Biochemist: A leucine sits in a loop of this target, a lactococcin 972 family bacteriocin from Actinomycetes, with several side chains of a 76-residue minibinder gathered around it.

The target sequence is MATTGRTRRARMGVTVAAAIVTAMTGTAAPALATTEPAGGGTWSYGVSLGVNYSDYYHPTKWHKSSVRSGGVTRHSGCAAPGTWSHATISAAISGNKAYWDDSC

The starting binder is SSSDDDDDVEILDIAVKRLKGMSKEEQAKTPHGIGTLRRIYDTLKGNKKPSKKAKRVVAEAEKALAEAEAAVAAAS

Here is the predicted structure of the unmutated complex.
């Protein structure tokens, strides 16, 4: 566990299991999206259309977000106050994770 | 950054194929996912020197996204 001594992150707290696509044909992919407050900002994350995403807005701080799927992590980069950060990666069958960080 | 572009092309390629296999009713139920793909598309569309694969994927995505966005709008 890595701790920066800054405000907490929503690390490993969310596993998006509904990324399982049982067929390539005709079956609706579930849109598992959650939007909730996080660290004084707004965090929207989930899996949709086979994409694991983490979008994070903060009104007053520089911030970022990340996703992890299949042992690979992708980062949004730093986002300015009052904007959204966006992180995306191709979803794995399971173990998809999303993160936010209210500092950048 | 060019490796990030390659990753984005692959994400969009896979997702557009999935989107094209969905009915209009199914598409209308995934507006956030469609919006995510639009953002990836816009990034790739703005690339001044796209690869051959990126050009193909962007062209396929343009039509598929427009149709999916229309389905979302009709359901709202």
């Amino acid at each position: 566990m890595a701790t920066t001594g800054r405000t907490r992150r929503a690390r490993m707290g969310v596993t998006v299991a509904a990324a399982i696509v049982t067929a390539m044909t005709g079956t609706a992919a579930p849109a598992l999206a959650t939007t909730e407050p996080a660290g004084g900002g707004t965090w929207s994350y989930g899996v949709s259309l086979g994409v694991n995403y983490s979008d994070y807005y903060h009104p007053t701080k520089w911030h970022k977000s990340s996703v992890r799927s299949g042992g690979v992590t992708r980062h949004s980069g730093c986002a300015a106050p009052g904007t959204w950060s966006h992180a995306t990666i191709s979803a794995a069958i399971s173990g998809n994770k999303a993160y936010w960080d209210d500092s950048c | 950054s060019s490796s990030d572009d390659d990753d984005d092309v692959e994400i969009l390629d896979i997702a557009v194929k999935r989107l094209k296999g969905m009915s209009k009713e199914e598409q209308a139920k995934t507006p956030h996912g469609i919006g995510t793909l639009r953002r990836i598309y816009d990034t790739l569309k703005g690339n001044k020197k796209p690869s051959k694969k990126a050009k193909r994927v962007v062209a396929e995505a343009e039509k598929a996204l427009a149709e999916a966005e229309a389905a979302v709008a009709a359901a709202s």

What surrounds that leucine?

Structural biologist: It is the target's Leu49, beside a strand surface that includes Asp55, Arg74, His86 and Thr88. The binder meets this site mainly with its first and third helices. Every structure and change in binding we discuss is predicted, not measured.

Biochemist: Is I34Y, in the binder's third helix, favourable or unfavourable?

Structural biologist: Strongly unfavourable, by prediction. Ile34 only grazes the target's Leu49, and with tyrosine no reliable complex emerges. The ring may be too bulky here.

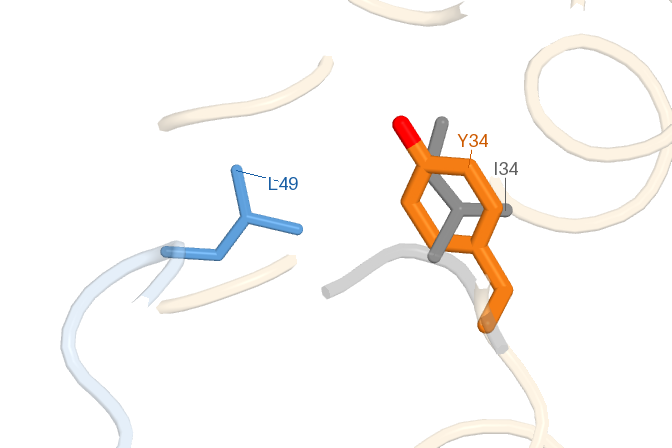
I34Y near target Leu49, with the old side chain gray, the new one orange and target residues blue. Dashes in these pictures mark polar contacts in a single prediction; only those that persist from model to model count as bonds in the text.

Biochemist: What does T30I do to binding?

Structural biologist: Improvement, as modelled. In a binder loop, Thr30 brushes the target's Ser48 and Leu49. Isoleucine settles against Leu49, although the binder's Met22 loses its contact there. A nonpolar side chain probably covers the leucine better. This becomes the parent sequence.

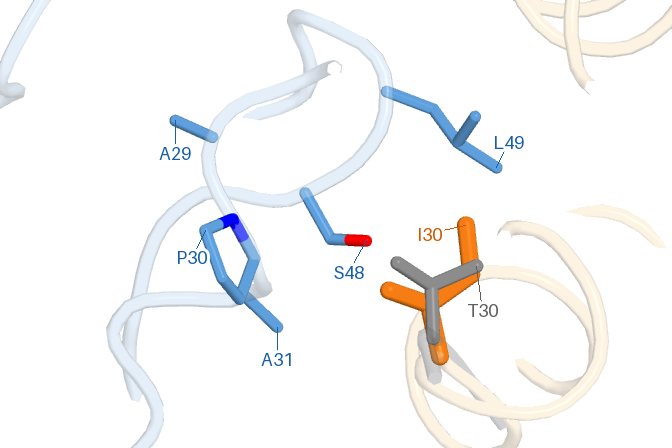
T30I with target Ala29, Pro30, Ala31, Ser48 and Leu49.

Biochemist: True or false: D7F, in the first helix, costs binding.

Structural biologist: False; it is predicted to gain. Asp7 forms a salt bridge with the target's Arg74, whereas phenylalanine lies against Val72, Arg74 and Ile89. An uncharged side chain seems to suit this partly greasy patch. The parent sequence now carries T30I and D7F.

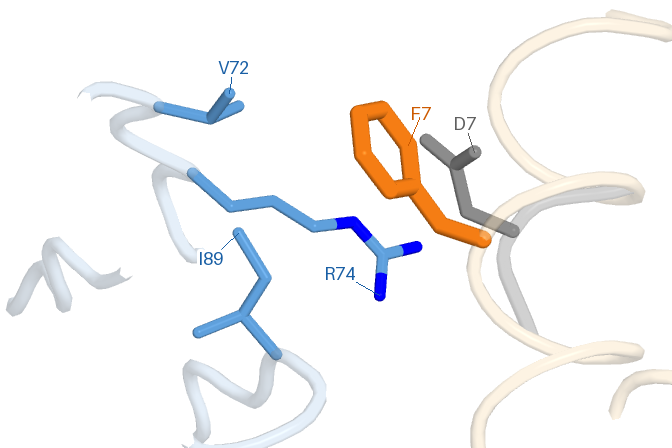
D7F with target Val72, Arg74 and Ile89.

Biochemist: Does F7L then help or hurt?

Structural biologist: Neither; the prediction looks neutral. Leucine keeps only the contact with the target's Arg74, so reaching Val72 and Ile89 appears dispensable. Phe7 stays.

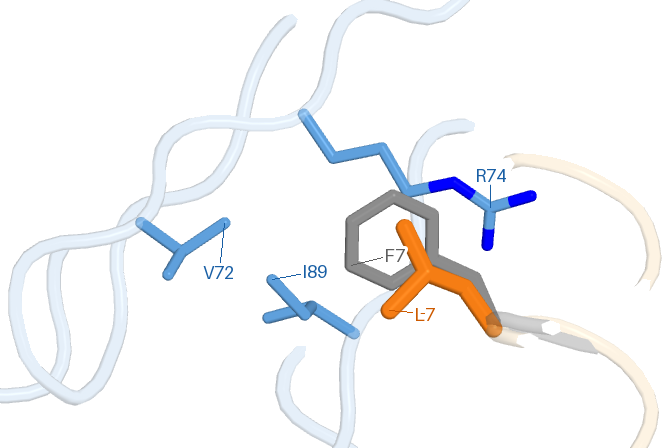
F7L with target Val72, Arg74 and Ile89.

Biochemist: Your short verdict on I11M, in the same helix?

Structural biologist: A steep predicted decline. Ile11 nestles among the target's Val51, Thr88, Ile89 and Ser90. Methionine misses Val51, and the binder's Phe7, Ala15 and Ile40 each lose a contact. Isoleucine's branched shape probably fits where a flexible, unbranched chain cannot.

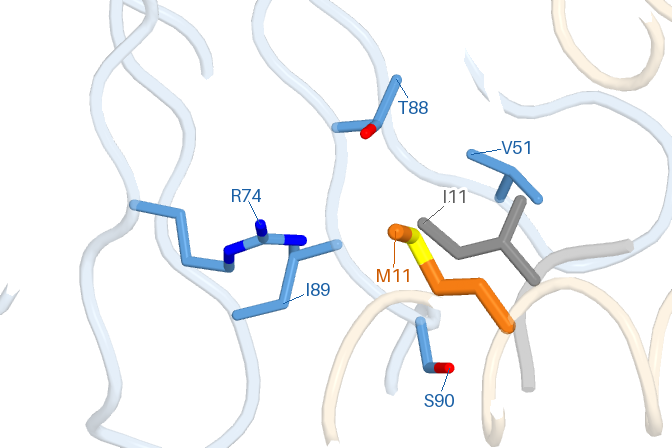
I11M with target Val51, Arg74, Thr88, Ile89 and Ser90.

Biochemist: True or false: D8W weakens binding.

Structural biologist: True, and severely, in the model. Asp8, on the first helix, pairs with the target's Arg74, and the tryptophan variant has no dependable placement. Lost charge, added bulk or both could be responsible.

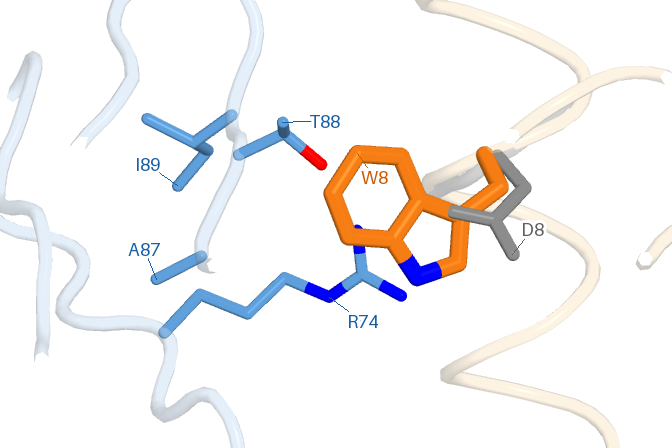
D8W laid onto the parent's pose, with target Arg74, Ala87, Thr88 and Ile89.

Biochemist: Is E26Q, in the second helix, favourable?

Structural biologist: It is computed to be neutral. Glu26 rests on the target's Ala28, which glutamine only skims. Neither that contact nor the charge seems important, and the parent sequence stands.

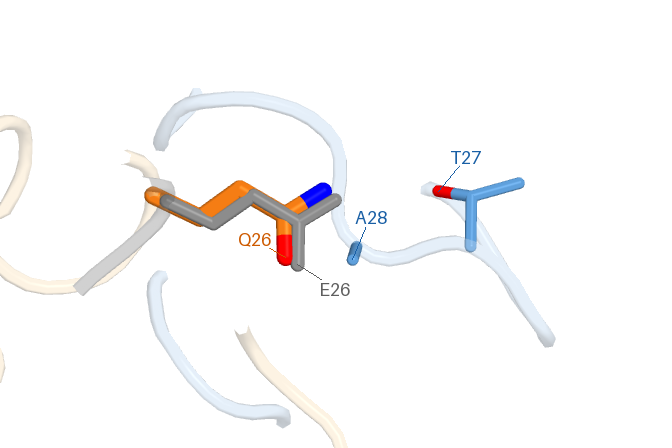
E26Q with target Thr27 and Ala28.

Biochemist: What is the consequence of L19V, back in the first helix?

Structural biologist: Essentially none is predicted. Valine, like leucine, touches the target's Leu49. The binder's Ile11, Ala15 and Arg18 lose contacts with the target's Ser90, Leu49 and Gly50 respectively, apparently at little cost. Leu19 is kept.

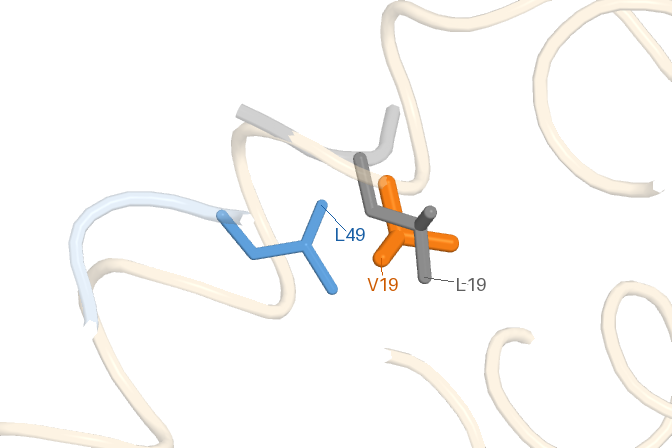
L19V with target Leu49.

Biochemist: Would it be true to say A15Y costs binding?

Structural biologist: True; the expected loss is large. Ala15, on the first helix, sits against the target's Leu49, and tyrosine yields no convincing complex. A space suited to a methyl group probably cannot hold a ring.

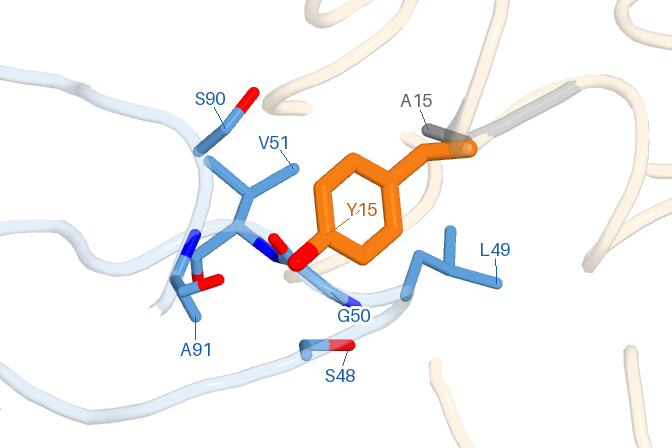
A15Y laid onto the parent's pose, with target Ser48, Leu49, Gly50, Val51, Ser90 and Ala91.

Biochemist: Favourable or unfavourable: R39Y, in the third helix?

Structural biologist: Very unfavourable, the prediction says. Arg39 makes a salt bridge to the target's Asp55, and both hydrogen-bonds to and leans on His86. Tyrosine only leans on His86. The binder also loses Ala15's contact and His32's hydrogen bond to Asp55. The missing polar bonds are the likely cause.

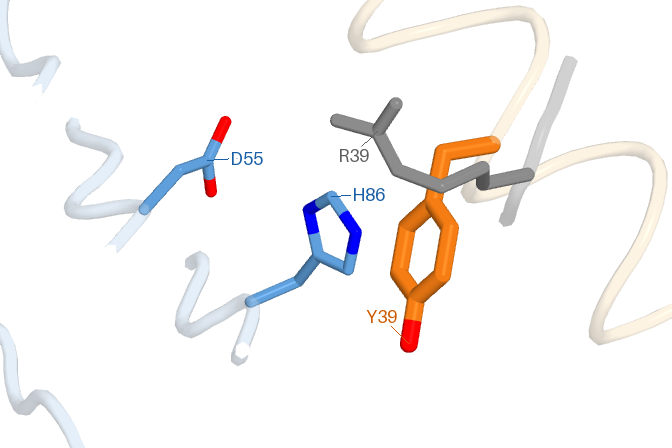
R39Y with target Asp55 and His86.

Biochemist: How would you sum up D4G?

Structural biologist: A sharp decline in computed binding. Asp4, early in the first helix, forms another salt bridge with the target's Arg74. Glycine scarcely reaches it, and may also loosen the helix.

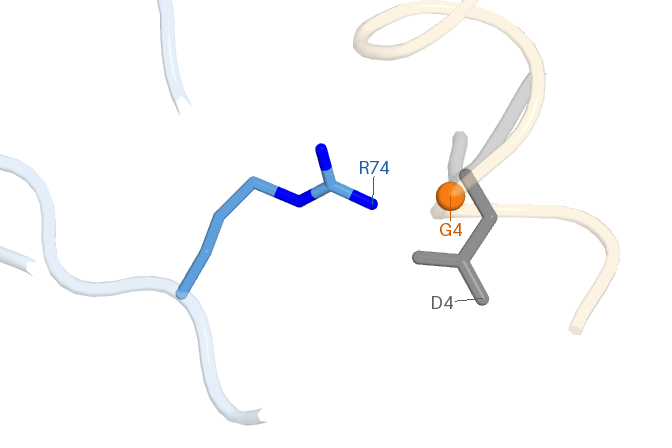
D4G with target Arg74.

Biochemist: True or false: D4W loses binding.

Structural biologist: True, heavily so in the prediction. Tryptophan makes only glancing contact with the target's Arg74, and the binder's Ala15 comes off Leu49. With tiny and large replacements both faring badly, the aspartate's charge is probably what counts.

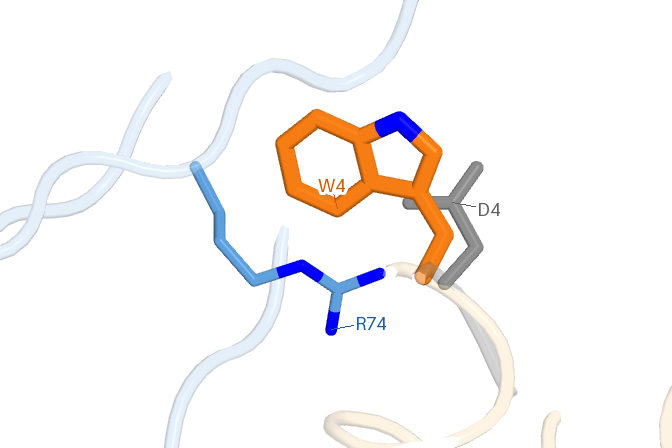
D4W with target Arg74.

Biochemist: Which way does R39L go?

Structural biologist: It is modelled as highly unfavourable. Leucine still touches the target's His86, but cannot hydrogen-bond to it or pair with Asp55. Nonpolar contact seems a poor substitute.

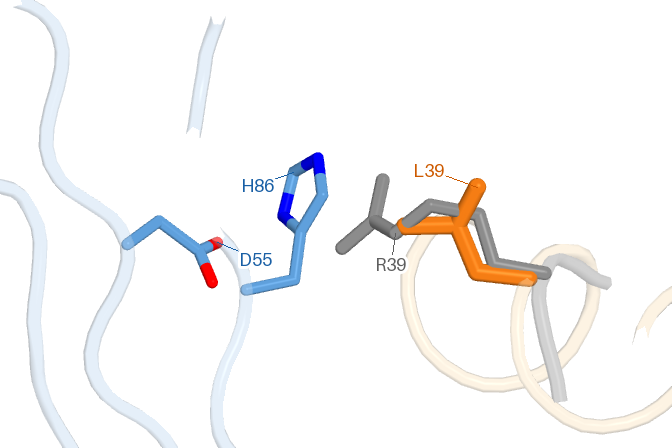
R39L with target Asp55 and His86.

Biochemist: And the effect of F7Q, briefly?

Structural biologist: None to speak of, by prediction. Glutamine gives up the target's Val72 and Ile89, but lies along Arg74 and hydrogen-bonds to it. Evidently this position need not be hydrophobic. We keep Phe7.

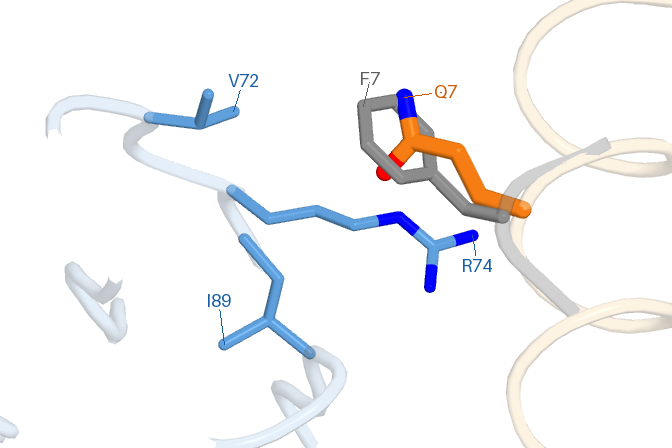
F7Q with target Val72, Arg74 and Ile89.

Biochemist: True or false: I40L, in the third helix, costs binding.

Structural biologist: True; predicted binding falls a long way. Ile40 rests on the target's Thr88, while leucine finds no lasting partner. The binder's Phe7 and Ala15 also lose their contacts with Ile89 and Leu49. These side chains are isomers, so the position of the branch probably matters.

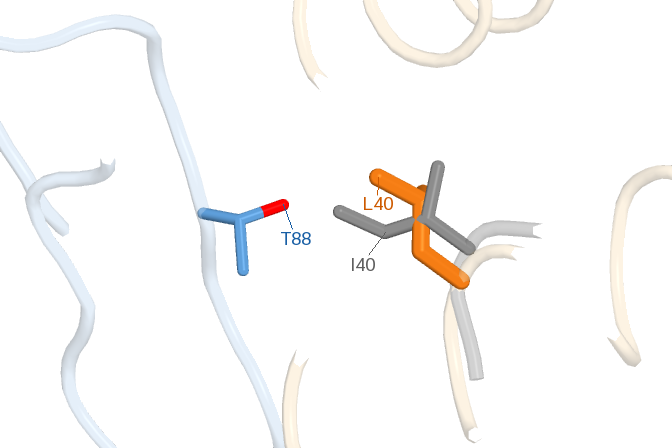
I40L with target Thr88.

Biochemist: Is F7Y good or bad for binding?

Structural biologist: Neither, as modelled, so Phe7 remains. Tyrosine keeps the target's Val72 and Arg74 but not Ile89. Since leucine, glutamine and tyrosine all roughly match phenylalanine, the earlier gain may come from replacing aspartate with a larger, uncharged side chain against Arg74.

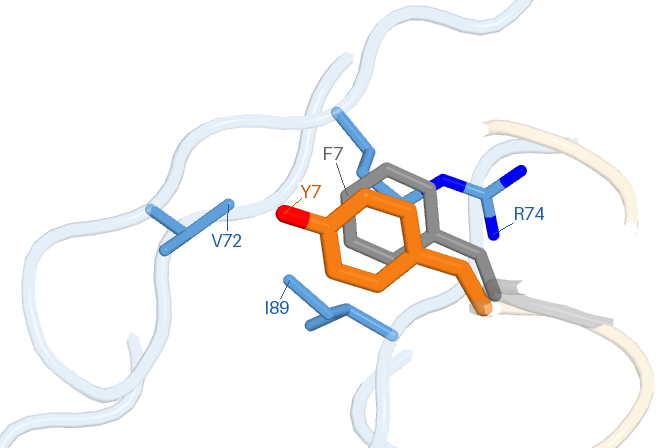
F7Y with target Val72, Arg74 and Ile89.

Biochemist: A verdict on L19W?

Structural biologist: Decline, and the predicted drop is large. Leu19 touches the target's Leu49, but with tryptophan the binder cannot be placed with confidence. Given that valine is tolerated, excess size is the likely problem.

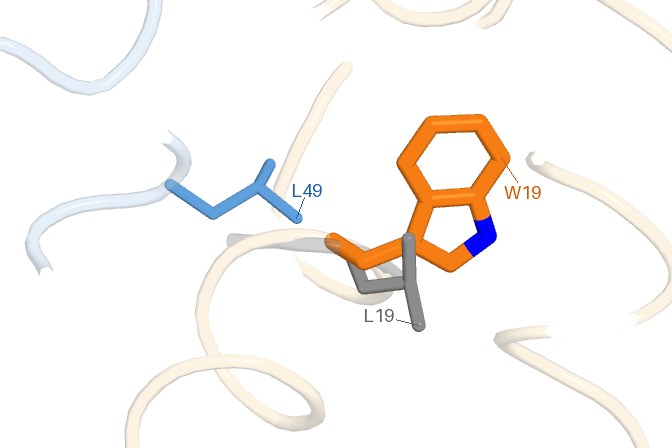
L19W with target Leu49.

Biochemist: True or false: R39F gives up binding.

Structural biologist: True; much of the computed binding goes. Phenylalanine sits on the target's His86 without arginine's polar bonds, and the binder's Phe7, Ile11 and Ala15 each shed a contact. All three replacements retain His86 yet fare badly, which points to the salt bridge and hydrogen bond.

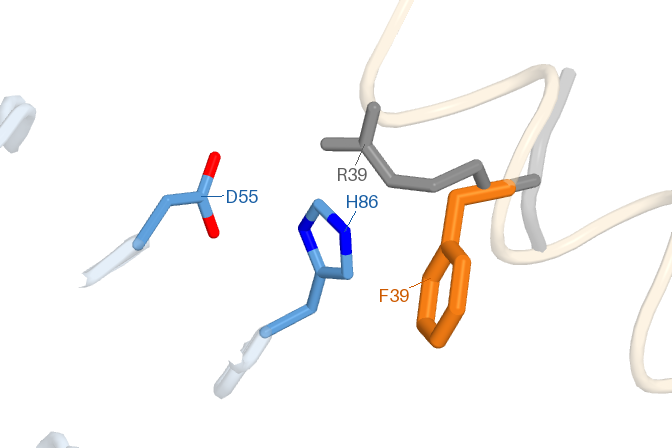
R39F with target Asp55 and His86.

Biochemist: Is L37V, in the third helix, favourable or unfavourable?

Structural biologist: Favourable, by prediction, and it joins the parent sequence. Valine contacts the target's Leu49 just as leucine does, while the binder's Ala15 loses that contact. The contacts don't explain the gain.

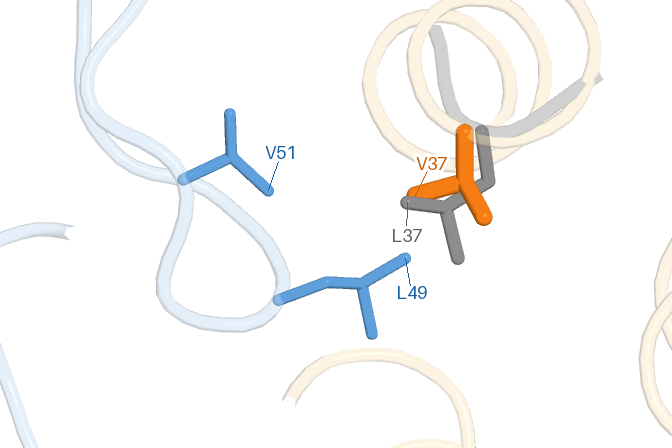
L37V with target Leu49 and Val51.

Biochemist: Which design comes out best overall?

Structural biologist: The one carrying D7F, T30I and L37V. It is predicted to bind far better than the starting design, with a confidently modelled interface.

Its sequence is SSSDDDFDVEILDIAVKRLKGMSKEEQAKIPHGIGTVRRIYDTLKGNKKPSKKAKRVVAEAEKALAEAEAAVAAAS

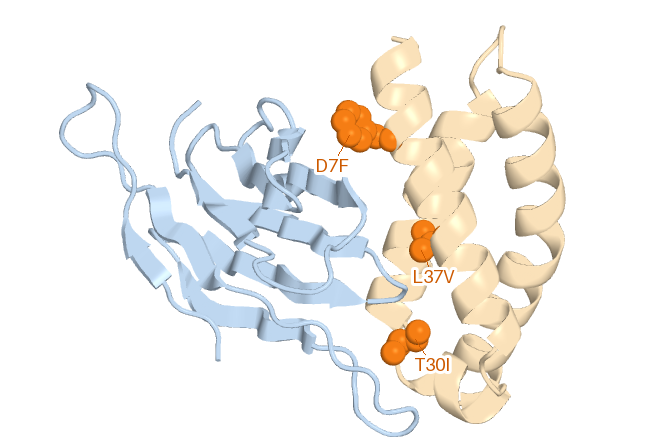
The final complex, with the target pale blue, the binder pale orange and side chains that differ from the start as orange spheres.

Biochemist: So what does this target want from a binder?

Structural biologist: The predictions favour modest nonpolar side chains around the target's Leu49: in the binder, isoleucine at 30, valine at 37, leucine or valine at 19, and alanine at 15. On the strands, they favour binder Ile11 against Val51 and Thr88 to Ser90, and binder Ile40 against Thr88.

They also favour complementary charges: binder Asp4 and Asp8 for the target's Arg74, and binder Arg39 for Asp55 and His86. Binder position 7 does better with phenylalanine than aspartate, and accepts leucine, glutamine or tyrosine, while 26 takes glutamate or glutamine.

They argue against large rings at binder positions 15, 19 and 34, against giving up the charges at 4, 8 and 39, and against even conservative-looking changes to Ile11 and Ile40.